# Reshaping an antibody interface with a DUF3558 protein

The surface covered by this antibody Fv spans several strands, a short helical stretch and neighboring loops of a DUF3558 domain-containing protein from Actinomycetospora. It mixes arginines and acidic residues with small polar and hydrophobic side chains. All structures and binding effects described here were predicted from modelled interfaces, and none was measured.

Target sequence: MALLASCSTPAPDLPSPSTSPTSARYGAPVVDAPRDVTAYAGQPCTLLSGSELQALGLRGPGVQRTSVDVQECSWPTAERGRLAMAVNADRDLLVDTYRSRVLPIFVPTTVEGMPAVRQRSRPDDNTCTVTTGLGPRQALETEWSGLTSRQTTDPCARAEEAIALVVRKLPPQR

Starting antibody: VH: QVQLVQSGGGVVQPGRSLKLSCLASGYTDDYYPINWVKQRPGRGLEWIGRIDLEDDEIHYNQDFKDRFTISRDKSKNTLYLQMNSLRPEDTAVYYCARSNKKVIYDWGQGTLVTVSS VL: DIQMTQSPSTLSASVGDRVTITCKASENIYYGLSWYQQKPGKAPKLLIYGALRLVTGVPSRFSGSGSGTDFTLTISSLQPDDFATYYCGQNNGNPSTFGQGTKVEVK

Co-folded model of the target and the binder:
């Protein structure tokens, strides 16, 4: 009841489903054991080592670029696709992702104990975006893209493989 | 600094052609698409098309496809909008703009084209 | 083509007012809506993407809401710098399309 909430209001900042303390996160899980990704925020191409890239079938060196307002790194795959990873250290991107749900396919998951969400436009796309919560105001955004006509692997599974390699080496947030 | 620097505008007579340039200054990669957008004086924004820099695939708004051509000179890191058979209604500011897969977010300064007899 | 319809076309407001601009898409674009601010002689500036996501550095008085076909840009307390024309846009379909604009002007 909020109901009653005789004073209950919609989402605190935006017209969203009816809100409660848990709804302030729009369903996004709390990160129980936060990790510190801040060392990589200005140098996202160091998120994966040469041997990690090779294990993922990626080619180095990566290319760093600004995407909207974040730094990301992009690595080509052997099949003319790419992996892109961006560090977010200035907002709770997991919560923002749950609130916005930009892509119609939205599947919560977990990678190395971190809450994450798979996002796709269609089930048969060769692209998957995985947003991984790392702690308050820390997140990793990962996109795996391949050739549509030759999709032989699950791009979400590939993205999560890269995320796992990163998360395993991140120090605890303190 | 990464920026889009535009040039090539001016006053031309109807029926003539004009080629606009968009220099992708400071870009170190070929991944993000570049778009062309038209804005007539006092009017809204009209998407012309984009080129995906990774593979040079070009997508057009059908309203422009018969007279406008998007191209790229990779050696000069420059994108072009070739406008043919110009009409008075083509008088507008033309922007090149960078996008990712979700949003157009970084705009050049715009280039004015005036088509007048 | 996905048609984007903004309202109102023109809005007169005073500093301190709460301003609301709406944008309606002709078909479901989920959260794939962006809001831009444009001042005379300048290129558009991205304020909000993903319907709700405020670009870093944009003042917190700006907010976006909505999904599907109905979207709203809100300025909670209008400032002198906010008098401008506002556009919504979408990149979900081909072609990309924009609303016709909402001019916010001093009353």
């Amino acid at each position: 009841m909020a109901l009653l909430a005789s004073c209950s209001t919609p989402a605190p900042d935006l017209p969203s489903p009816s809100t409660s303390p848990t709804s302030a996160r729009y369903g996004a899980p709390v990160v129980d054991a936060p990790r510190d990704v801040t060392a990589y925020a200005g140098q996202p191409c160091t998120l994966l080592s040469g041997s990690e890239l090779q294990a993922l079938g990626l080619r180095g060196p990566g290319v760093q670029r600004t995407s909207v307002d974040v730094q990301e790194c992009s690595w080509p795959t052997a099949e003319r696709g790419r992996l892109a990873m961006a560090v977010n250290a200035d907002r709770d991107l997991l919560v923002d992702t749950y609130r916005s749900r930009v892509l119609p396919i939205f599947v919560p998951t977990t990678v190395e104990g971190m809450p994450a969400v798979r996002q796709r436009s269609r089930p048969d796309d060769n692209t998957c975006t995985v947003t991984t919560g790392l702690g308050p105001r820390q997140a990793l955004e990962t996109e795996w893209s391949g050739l549509t006509s030759r999709q032989t692997t699950d791009p979400c599974a590939r993205a999560e493989e890269a995320i796992a390699l990163v998360v395993r080496k991140l120090p605890p947030q303190r | 600094q990464v920026q889009l620097v535009q040039s090539g505008g001016g006053v031309v007579q109807p029926g003539r052609s004009l080629k606009l340039s968009c220099l992708a200054s400071g870009y170190t990669d070929d991944y993000y698409p570049i778009n062309w957008v038209k804005q007539r004086p006092g009017r809204g924004l009209e998407w012309i098309g984009r080129i995906d820099l990774e593979d040079d695939e070009i997508h057009y708004n059908q309203d422009f496809k018969d007279r406008f051509t998007i191209s790229r000179d990779k050696s000069k890191n420059t994108l072009y909008l070739q406008m043919n058979s110009l009409r008075p209604e083509d008088t507008a500011v033309y922007y090149c703009a960078r996008s990712n897969k979700k949003v157009i977010y970084d705009w050049g300064q715009g280039t004015l084209v005036t088509v007048s007899s | 083509d996905i048609q984007m319809t903004q309202s109102p076309s023109t809005l007169s407001a005073s500093v301190g007012d709460r301003v609301t601009i709406t944008c309606k898409a002709s078909e479901n674009i989920y959260y794939g809506l962006s809001w831009y601010q444009q001042k005379p002689g300048k290129a558009p500036k991205l304020l909000i993407y993903g319907a709700l996501r405020l670009v870093t550095g944009v003042p917190s008085r700006f907010s976006g809401s909505g999904s599907g076909t109905d979207f709203t840009l809100t300025i909670s307390s209008l400032q002198p710098d906010d008098f401008a024309t506002y556009y919504c846009g979408q990149n979900n379909g081909n072609p990309s399309t924009f609303g016709q604009g909402t001019k916010v002007e001093v009353k």

Numbering runs sequentially along each chain, without an antibody numbering scheme. Each trial was made from, and compared with, the working design, meaning the best one up to that point.

## Heavy-chain aromatics at the target's strands

In trial 1, heavy-chain Y105I was predicted to diminish binding and was discarded. The CDR-H3 tyrosine had rested against target V68, whereas the isoleucine could not be placed reliably. A broad ring may cover this loop valine better than a branched side chain can.

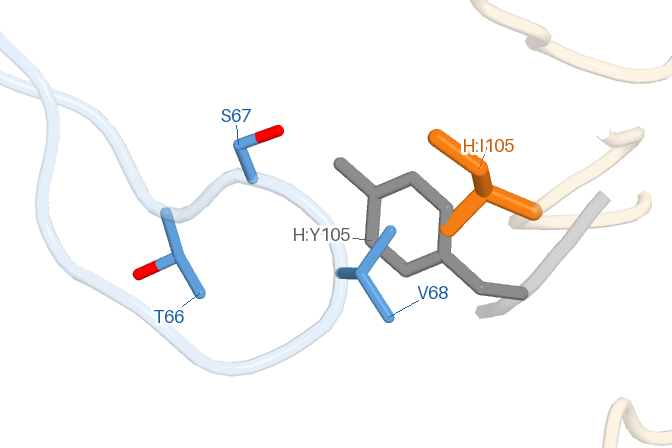
Heavy-chain Y105I is shown with the old side chain in gray, the new one in orange, and target T66, S67 and V68 in blue. Here and below, any dashes link polar atoms that lie close in one sampled model; only those that persist from model to model count as bonds in the text.

Trial 2 introduced heavy-chain Y31F, and the modelled interface improved. In CDR-H1, the tyrosine had lain against target R65 and R82. Phenylalanine kept R82 and exchanged R65 for target S74 and P76, while heavy-chain Y32 gained packing against target E72. Removing the hydroxyl probably let the ring settle where a polar tip was unhelpful. The mutation entered the working design.

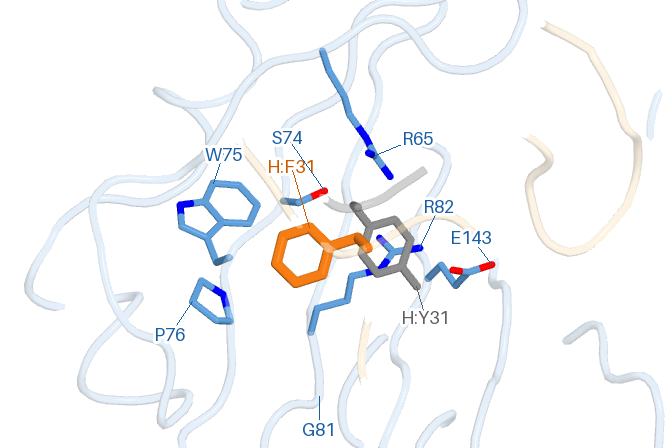
Heavy-chain Y31F is shown with target R65, S74, P76 and R82.

## CDR-L1 at the end of the helix

Light-chain Y31V, in trial 3, gave a poorer predicted binder and was dropped. The tyrosine had lain along target R99, S100, R101 and V102 and hydrogen-bonded to the R99 backbone. Valine's placement was uncertain, but it lacks both the reach and the hydroxyl to reproduce that arrangement.

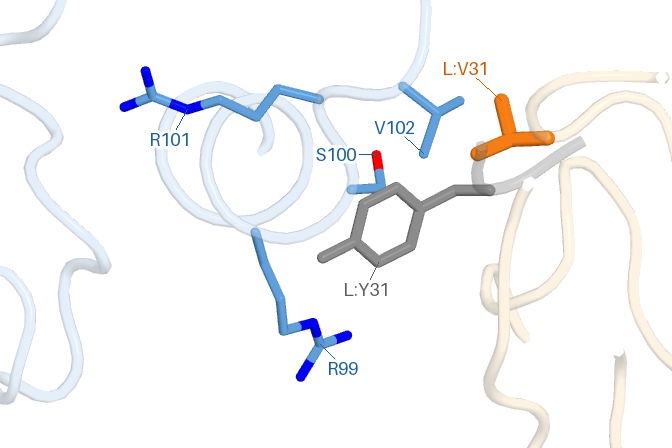
Light-chain Y31V is shown beside target R99 through V102.

Trial 4 made light-chain Y31G, which was predicted to boost binding greatly. The tyrosine's contacts gave way to a hydrogen bond between the glycine backbone and that of target R101. Nearby, the light-chain G50 backbone bonded to target S100, light-chain L52 reached target D96, and light-chain R53 met target L93.

The heavy chain lost some packing against target P76 and R82, along with the salt bridge from its K102 to target E141. Since valine had been unfavorable, merely shrinking the side chain seems insufficient. Glycine's flexibility and lack of a side chain probably let the backbones approach each other. The mutation was kept.

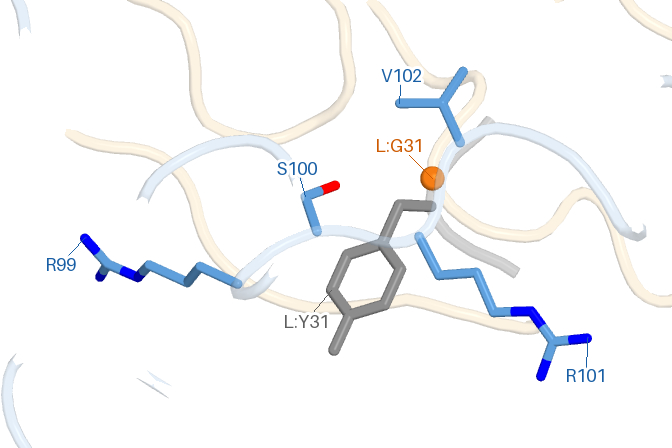
Light-chain Y31G is shown beside target R99 through V102.

## CDR-H3 beside target S67 and V68

In trial 5, heavy-chain N100T left predicted binding essentially unchanged. Asparagine had hydrogen-bonded to target S67, while threonine only grazed S67 and V68. Other gains may have compensated: heavy-chain Y32 bonded to target S67, heavy-chain K102 met target L103, and light-chain Y49 met target D69. The working design kept asparagine.

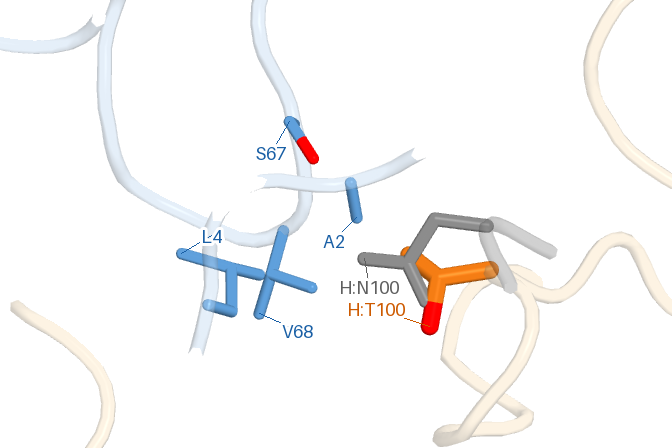
Heavy-chain N100T is shown with target S67 and V68.

Heavy-chain V103I, in trial 6, was computed to be about neutral and was not adopted. The longer side chain turned a glancing contact with target V68 into real packing, and heavy-chain Y32 engaged target S67, but light-chain R53 left target L93. Better local packing thus brought no overall gain.

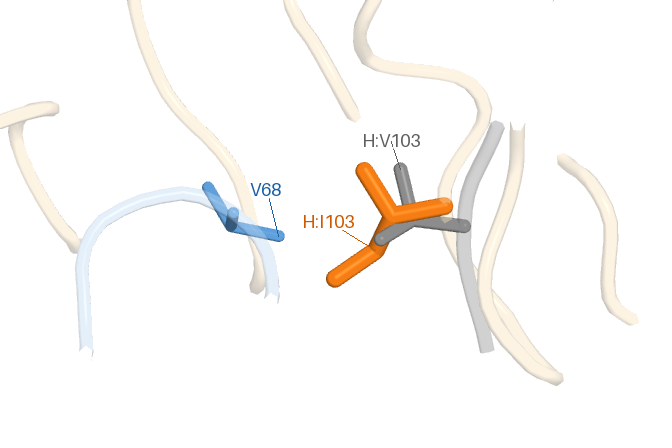
Heavy-chain V103I is shown next to target V68.

## Around the helix and across the strands

With light-chain L52F in trial 7, the modelled interface improved. Both side chains sat against target D96, R99 and S100, so the larger, flatter ring in CDR-L2 probably covered the same helical patch more fully.

Elsewhere, heavy-chain K102 regained its salt bridge to target E141 and the heavy-chain E54 backbone bonded to target R80, although heavy-chain K74 brought a like charge near that arginine. Hydrogen bonds to target T127 and R101 disappeared, as did packing against target L93. Phenylalanine was carried forward.

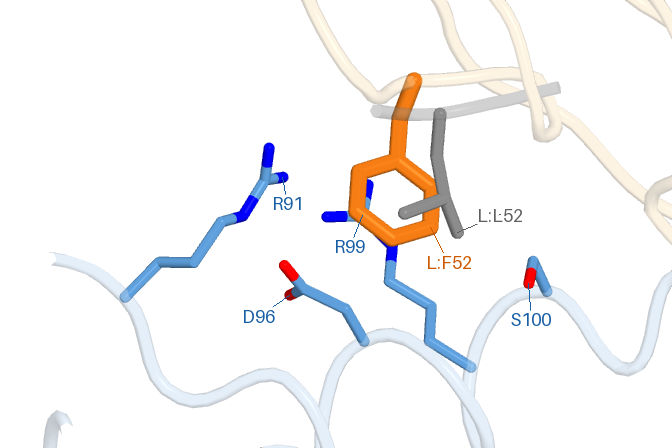
Light-chain L52F is shown with target R91, D96, R99 and S100.

Trial 8 tested light-chain G32L, and the modelled interface deteriorated sharply. Leucine pressed against target V102, which glycine had only skirted, and heavy-chain K101 gained hydrogen bonds to target T127 and S145. However, light-chain G31 lost a backbone hydrogen bond it had been making with target S100, and the salt bridge to target E141 broke. The added bulk may have disturbed the close approach of CDR-L1, and glycine stayed.

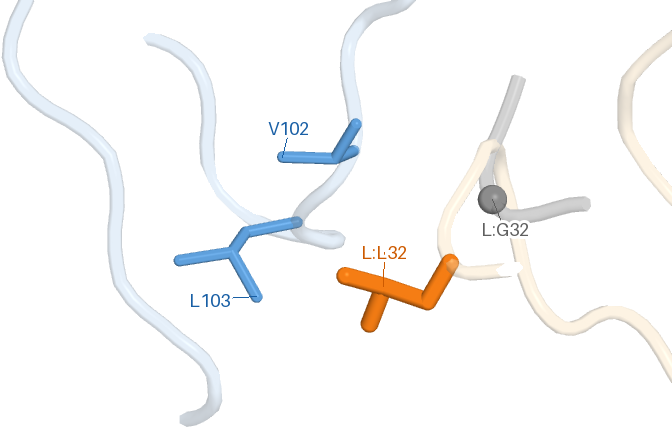
Light-chain G32L is shown with target V102 and L103.

In trial 9, heavy-chain N100Q was computed to be unfavorable and was set aside. In this working design, asparagine made only slight contact with target S67 and V68. Glutamine reached farther, hydrogen-bonding to S67 and the V68 backbone. The hydrogen bond to target R80 and the salt bridge to target E141 were lost, though the like-charge approach to R80 also eased. Accommodating the longer amide may have cost more than its bonds returned.

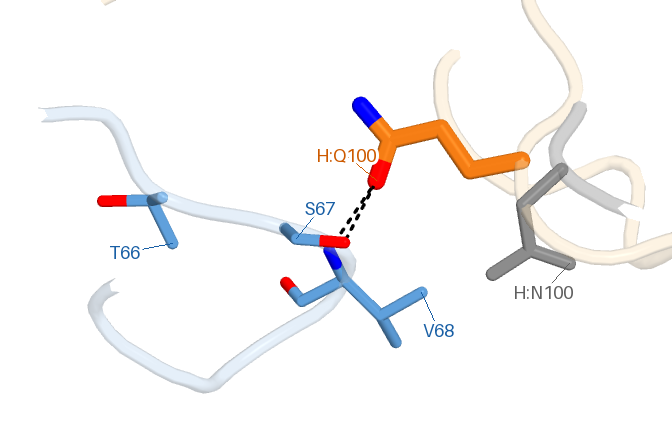
Heavy-chain N100Q is shown with target T66, S67 and V68.

## Charged residues and neighboring loops

Trial 10 combined heavy-chain D29Y and Y32L with light-chain R53Y, producing a better predicted binder. Heavy-chain position 29 gave up its salt bridge to target R65 and found no lasting partner. Heavy-chain L32 still leaned on R65 but lacked the tyrosine's hydrogen bond to target E72.

Light-chain Y53 preserved packing against target R91 without placing a positive charge beside it, and light-chain G31 recovered its backbone bond to target R101. Relief of repulsion is a plausible explanation, but no mutation was tested alone, so none can take the credit. All three joined the working design.

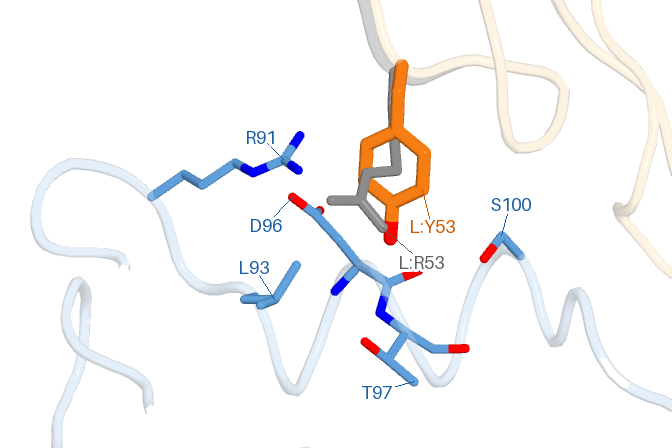
Light-chain R53Y is shown with target R91, L93 and D96.

Heavy-chain K101Y, in trial 11, was predicted to diminish binding severely and was rejected. The CDR-H3 lysine had formed a salt bridge with target D125 while lying against target T127. Tyrosine contacted target T127 and E143 but could not replace the charge pair. Heavy-chain K102 also lost its bond to target Q119, and light-chain Y30 left target R101. This acidic patch appears to favor a positive partner.

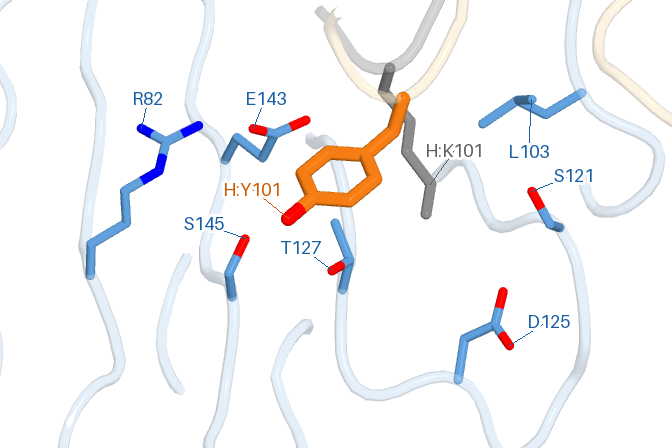
Heavy-chain K101Y is shown with target D125, T127 and E143.

Trial 12 brought together heavy-chain D55M and light-chain I29S and Y30W, and gave a much poorer predicted binder. The methionine added target G146 to an existing contact with L147. The serine lost isoleucine's faint touch on target V102, and the tryptophan held target P104 but not R101. Hydrogen bonds to target S100 and Q119 and packing against target L103 also vanished. CDR-L1 may have been reshaped, though the mutations' effects cannot be separated. None was kept.

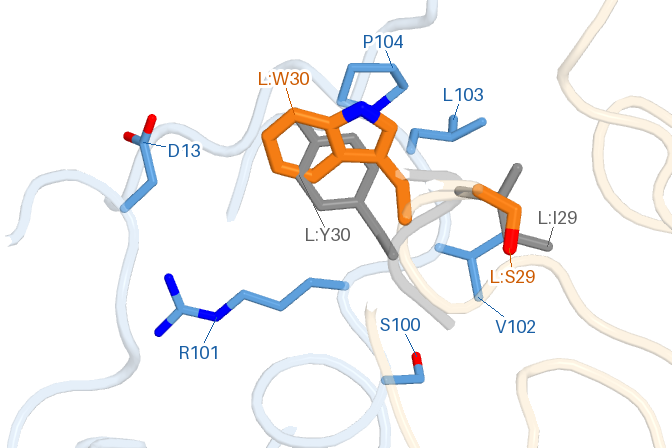
Light-chain Y30W and I29S are shown with target S100 through P104.

## The CDR-L2 side of the interface

Trial 13 made the reversion light-chain F52L, and the modelled interface deteriorated. Leucine retained target R99 and S100 but no longer reached D96. The backbone bond to target S100 passed from light-chain G31 to G50, while light-chain Y53 left target R91 and heavy-chain K102 lost its bond to target Q119. This supported the value of a ring against the helix, and phenylalanine remained.

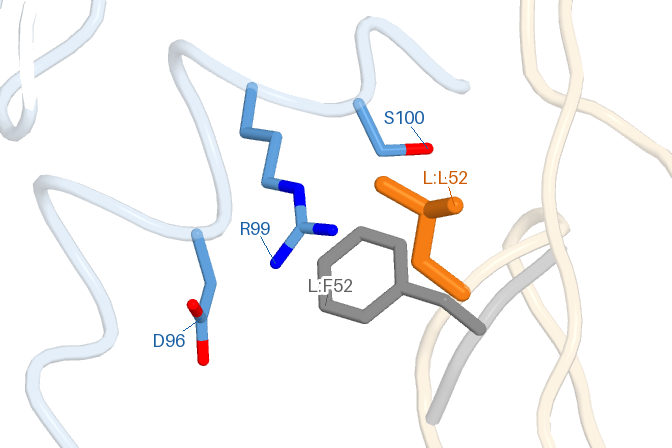
Light-chain F52L is shown with target D96, R99 and S100.

In trial 14, light-chain G32Y, Y53W and V55R were together computed to be highly unfavorable. Locally, each added contacts. The tyrosine covered target V102 and L103, the tryptophan extended from target R91 to L93 and D96, and the arginine replaced packing against target D69 with a salt bridge while bonding to the target V68 backbone.

Yet the antibody shifted on the target, separating heavy-chain K101 from target D125 and heavy-chain K102 from target V102 and L103. The combined bulk probably displaced CDR-H3, and the set was discarded.

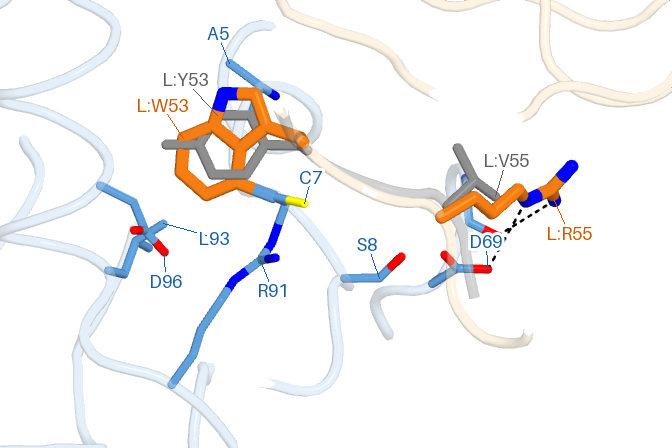
Light-chain Y53W and V55R are shown with target V68, D69, R91, L93 and D96.

## From target R65 back toward the helix

Heavy-chain L32G, in trial 15, made little difference to predicted binding. Leucine's packing against target R65 dwindled to marginal contact with R65 and R82, and light-chain Y53 left target R91. The leucine side chain therefore seemed to contribute little, although it stayed in the working design.

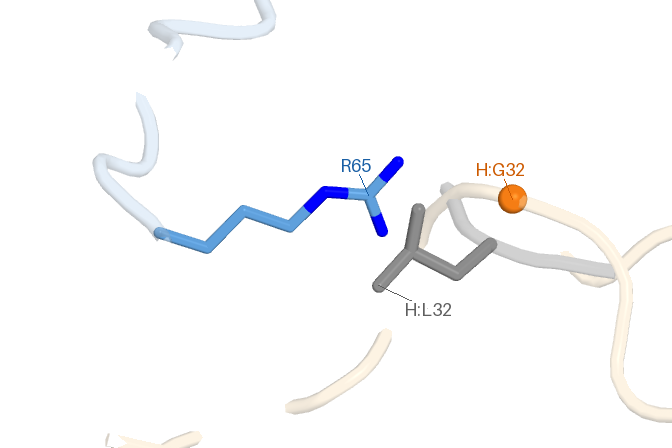
Heavy-chain L32G is shown beside target R65.

Trial 16 introduced heavy-chain K102L, which was predicted to diminish binding. Lysine had lain against target V102 and L103, hydrogen-bonded to target Q119 and paired with target E141. Of these, leucine kept only V102. The light chain gained packing against target V102 and L93 but lost contacts with target R101. Lysine, which was retained, probably suits this mixed site because it combines a hydrocarbon stem with a charged tip.

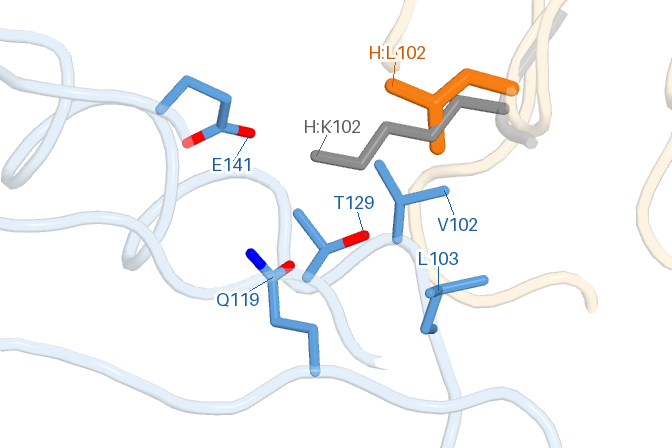
Heavy-chain K102L is shown with target V102, L103, Q119 and E141.

In trial 17, heavy-chain L32V with light-chain Y30W and F52I left the modelled interface about as favorable as before. Valine scarcely reached target R65, tryptophan preserved the tyrosine's contacts with target R101 and P104, and isoleucine lost target D96. The backbone bond to target S100 again moved from light-chain G31 to G50, heavy-chain E54 met target R80, and light-chain Y53 left target R91. The contacts do not clearly explain the balance, and none of the mutations was adopted.

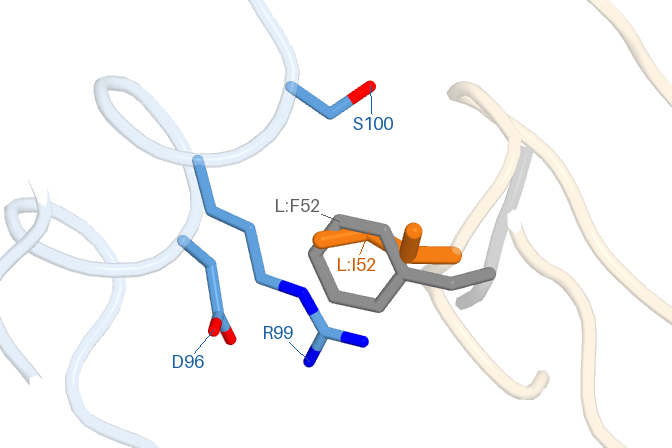
Light-chain F52I is shown with target D96, R99 and S100.

## What the predictions favor on this surface

The best design was the one reached in trial 10, carrying heavy-chain D29Y, Y31F and Y32L and light-chain Y31G, L52F and R53Y. It was a far better predicted binder than the starting antibody, and its interface was modelled with confidence.

Final antibody: VH: QVQLVQSGGGVVQPGRSLKLSCLASGYTYDFLPINWVKQRPGRGLEWIGRIDLEDDEIHYNQDFKDRFTISRDKSKNTLYLQMNSLRPEDTAVYYCARSNKKVIYDWGQGTLVTVSS VL: DIQMTQSPSTLSASVGDRVTITCKASENIYGGLSWYQQKPGKAPKLLIYGAFYLVTGVPSRFSGSGSGTDFTLTISSLQPDDFATYYCGQNNGNPSTFGQGTKVEVK

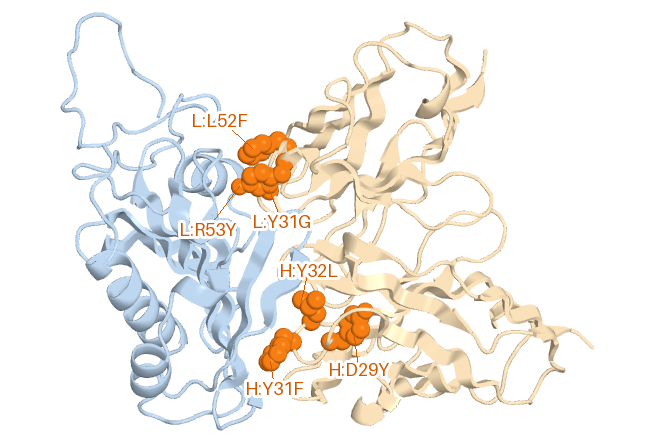
The final complex is shown with the target in pale blue, the antibody in pale orange, and side chains that differ from the start as orange spheres.

At the target's helix and the loop after it, the predictions favored glycine at light-chain 31, allowing backbone bonds to target S100 and R101, and phenylalanine at light-chain 52, covering target D96, R99 and S100. Glycine was also preferred at light-chain 32. An uncharged ring at light-chain 53 appeared to suit target R91, although that evidence came from a combined trial.

In the heavy chain, they favored lysines at 101 and 102, facing target D125 and E141, phenylalanine at 31 against target R82, and tyrosine at 105 over target S67 and V68. Heavy-chain 32 and 103 tolerated the substitutions tried, while heavy-chain 100 accepted threonine but not glutamine.

The predictions argued against replacing the CDR-H3 lysines with uncharged residues, putting valine at light-chain 31, or adding bulk at light-chain 32. Extra local contacts often failed to help when interactions elsewhere were lost, so the favored binder held CDR-L1 close to the target's backbone while keeping CDR-H3 within reach of its acidic partners.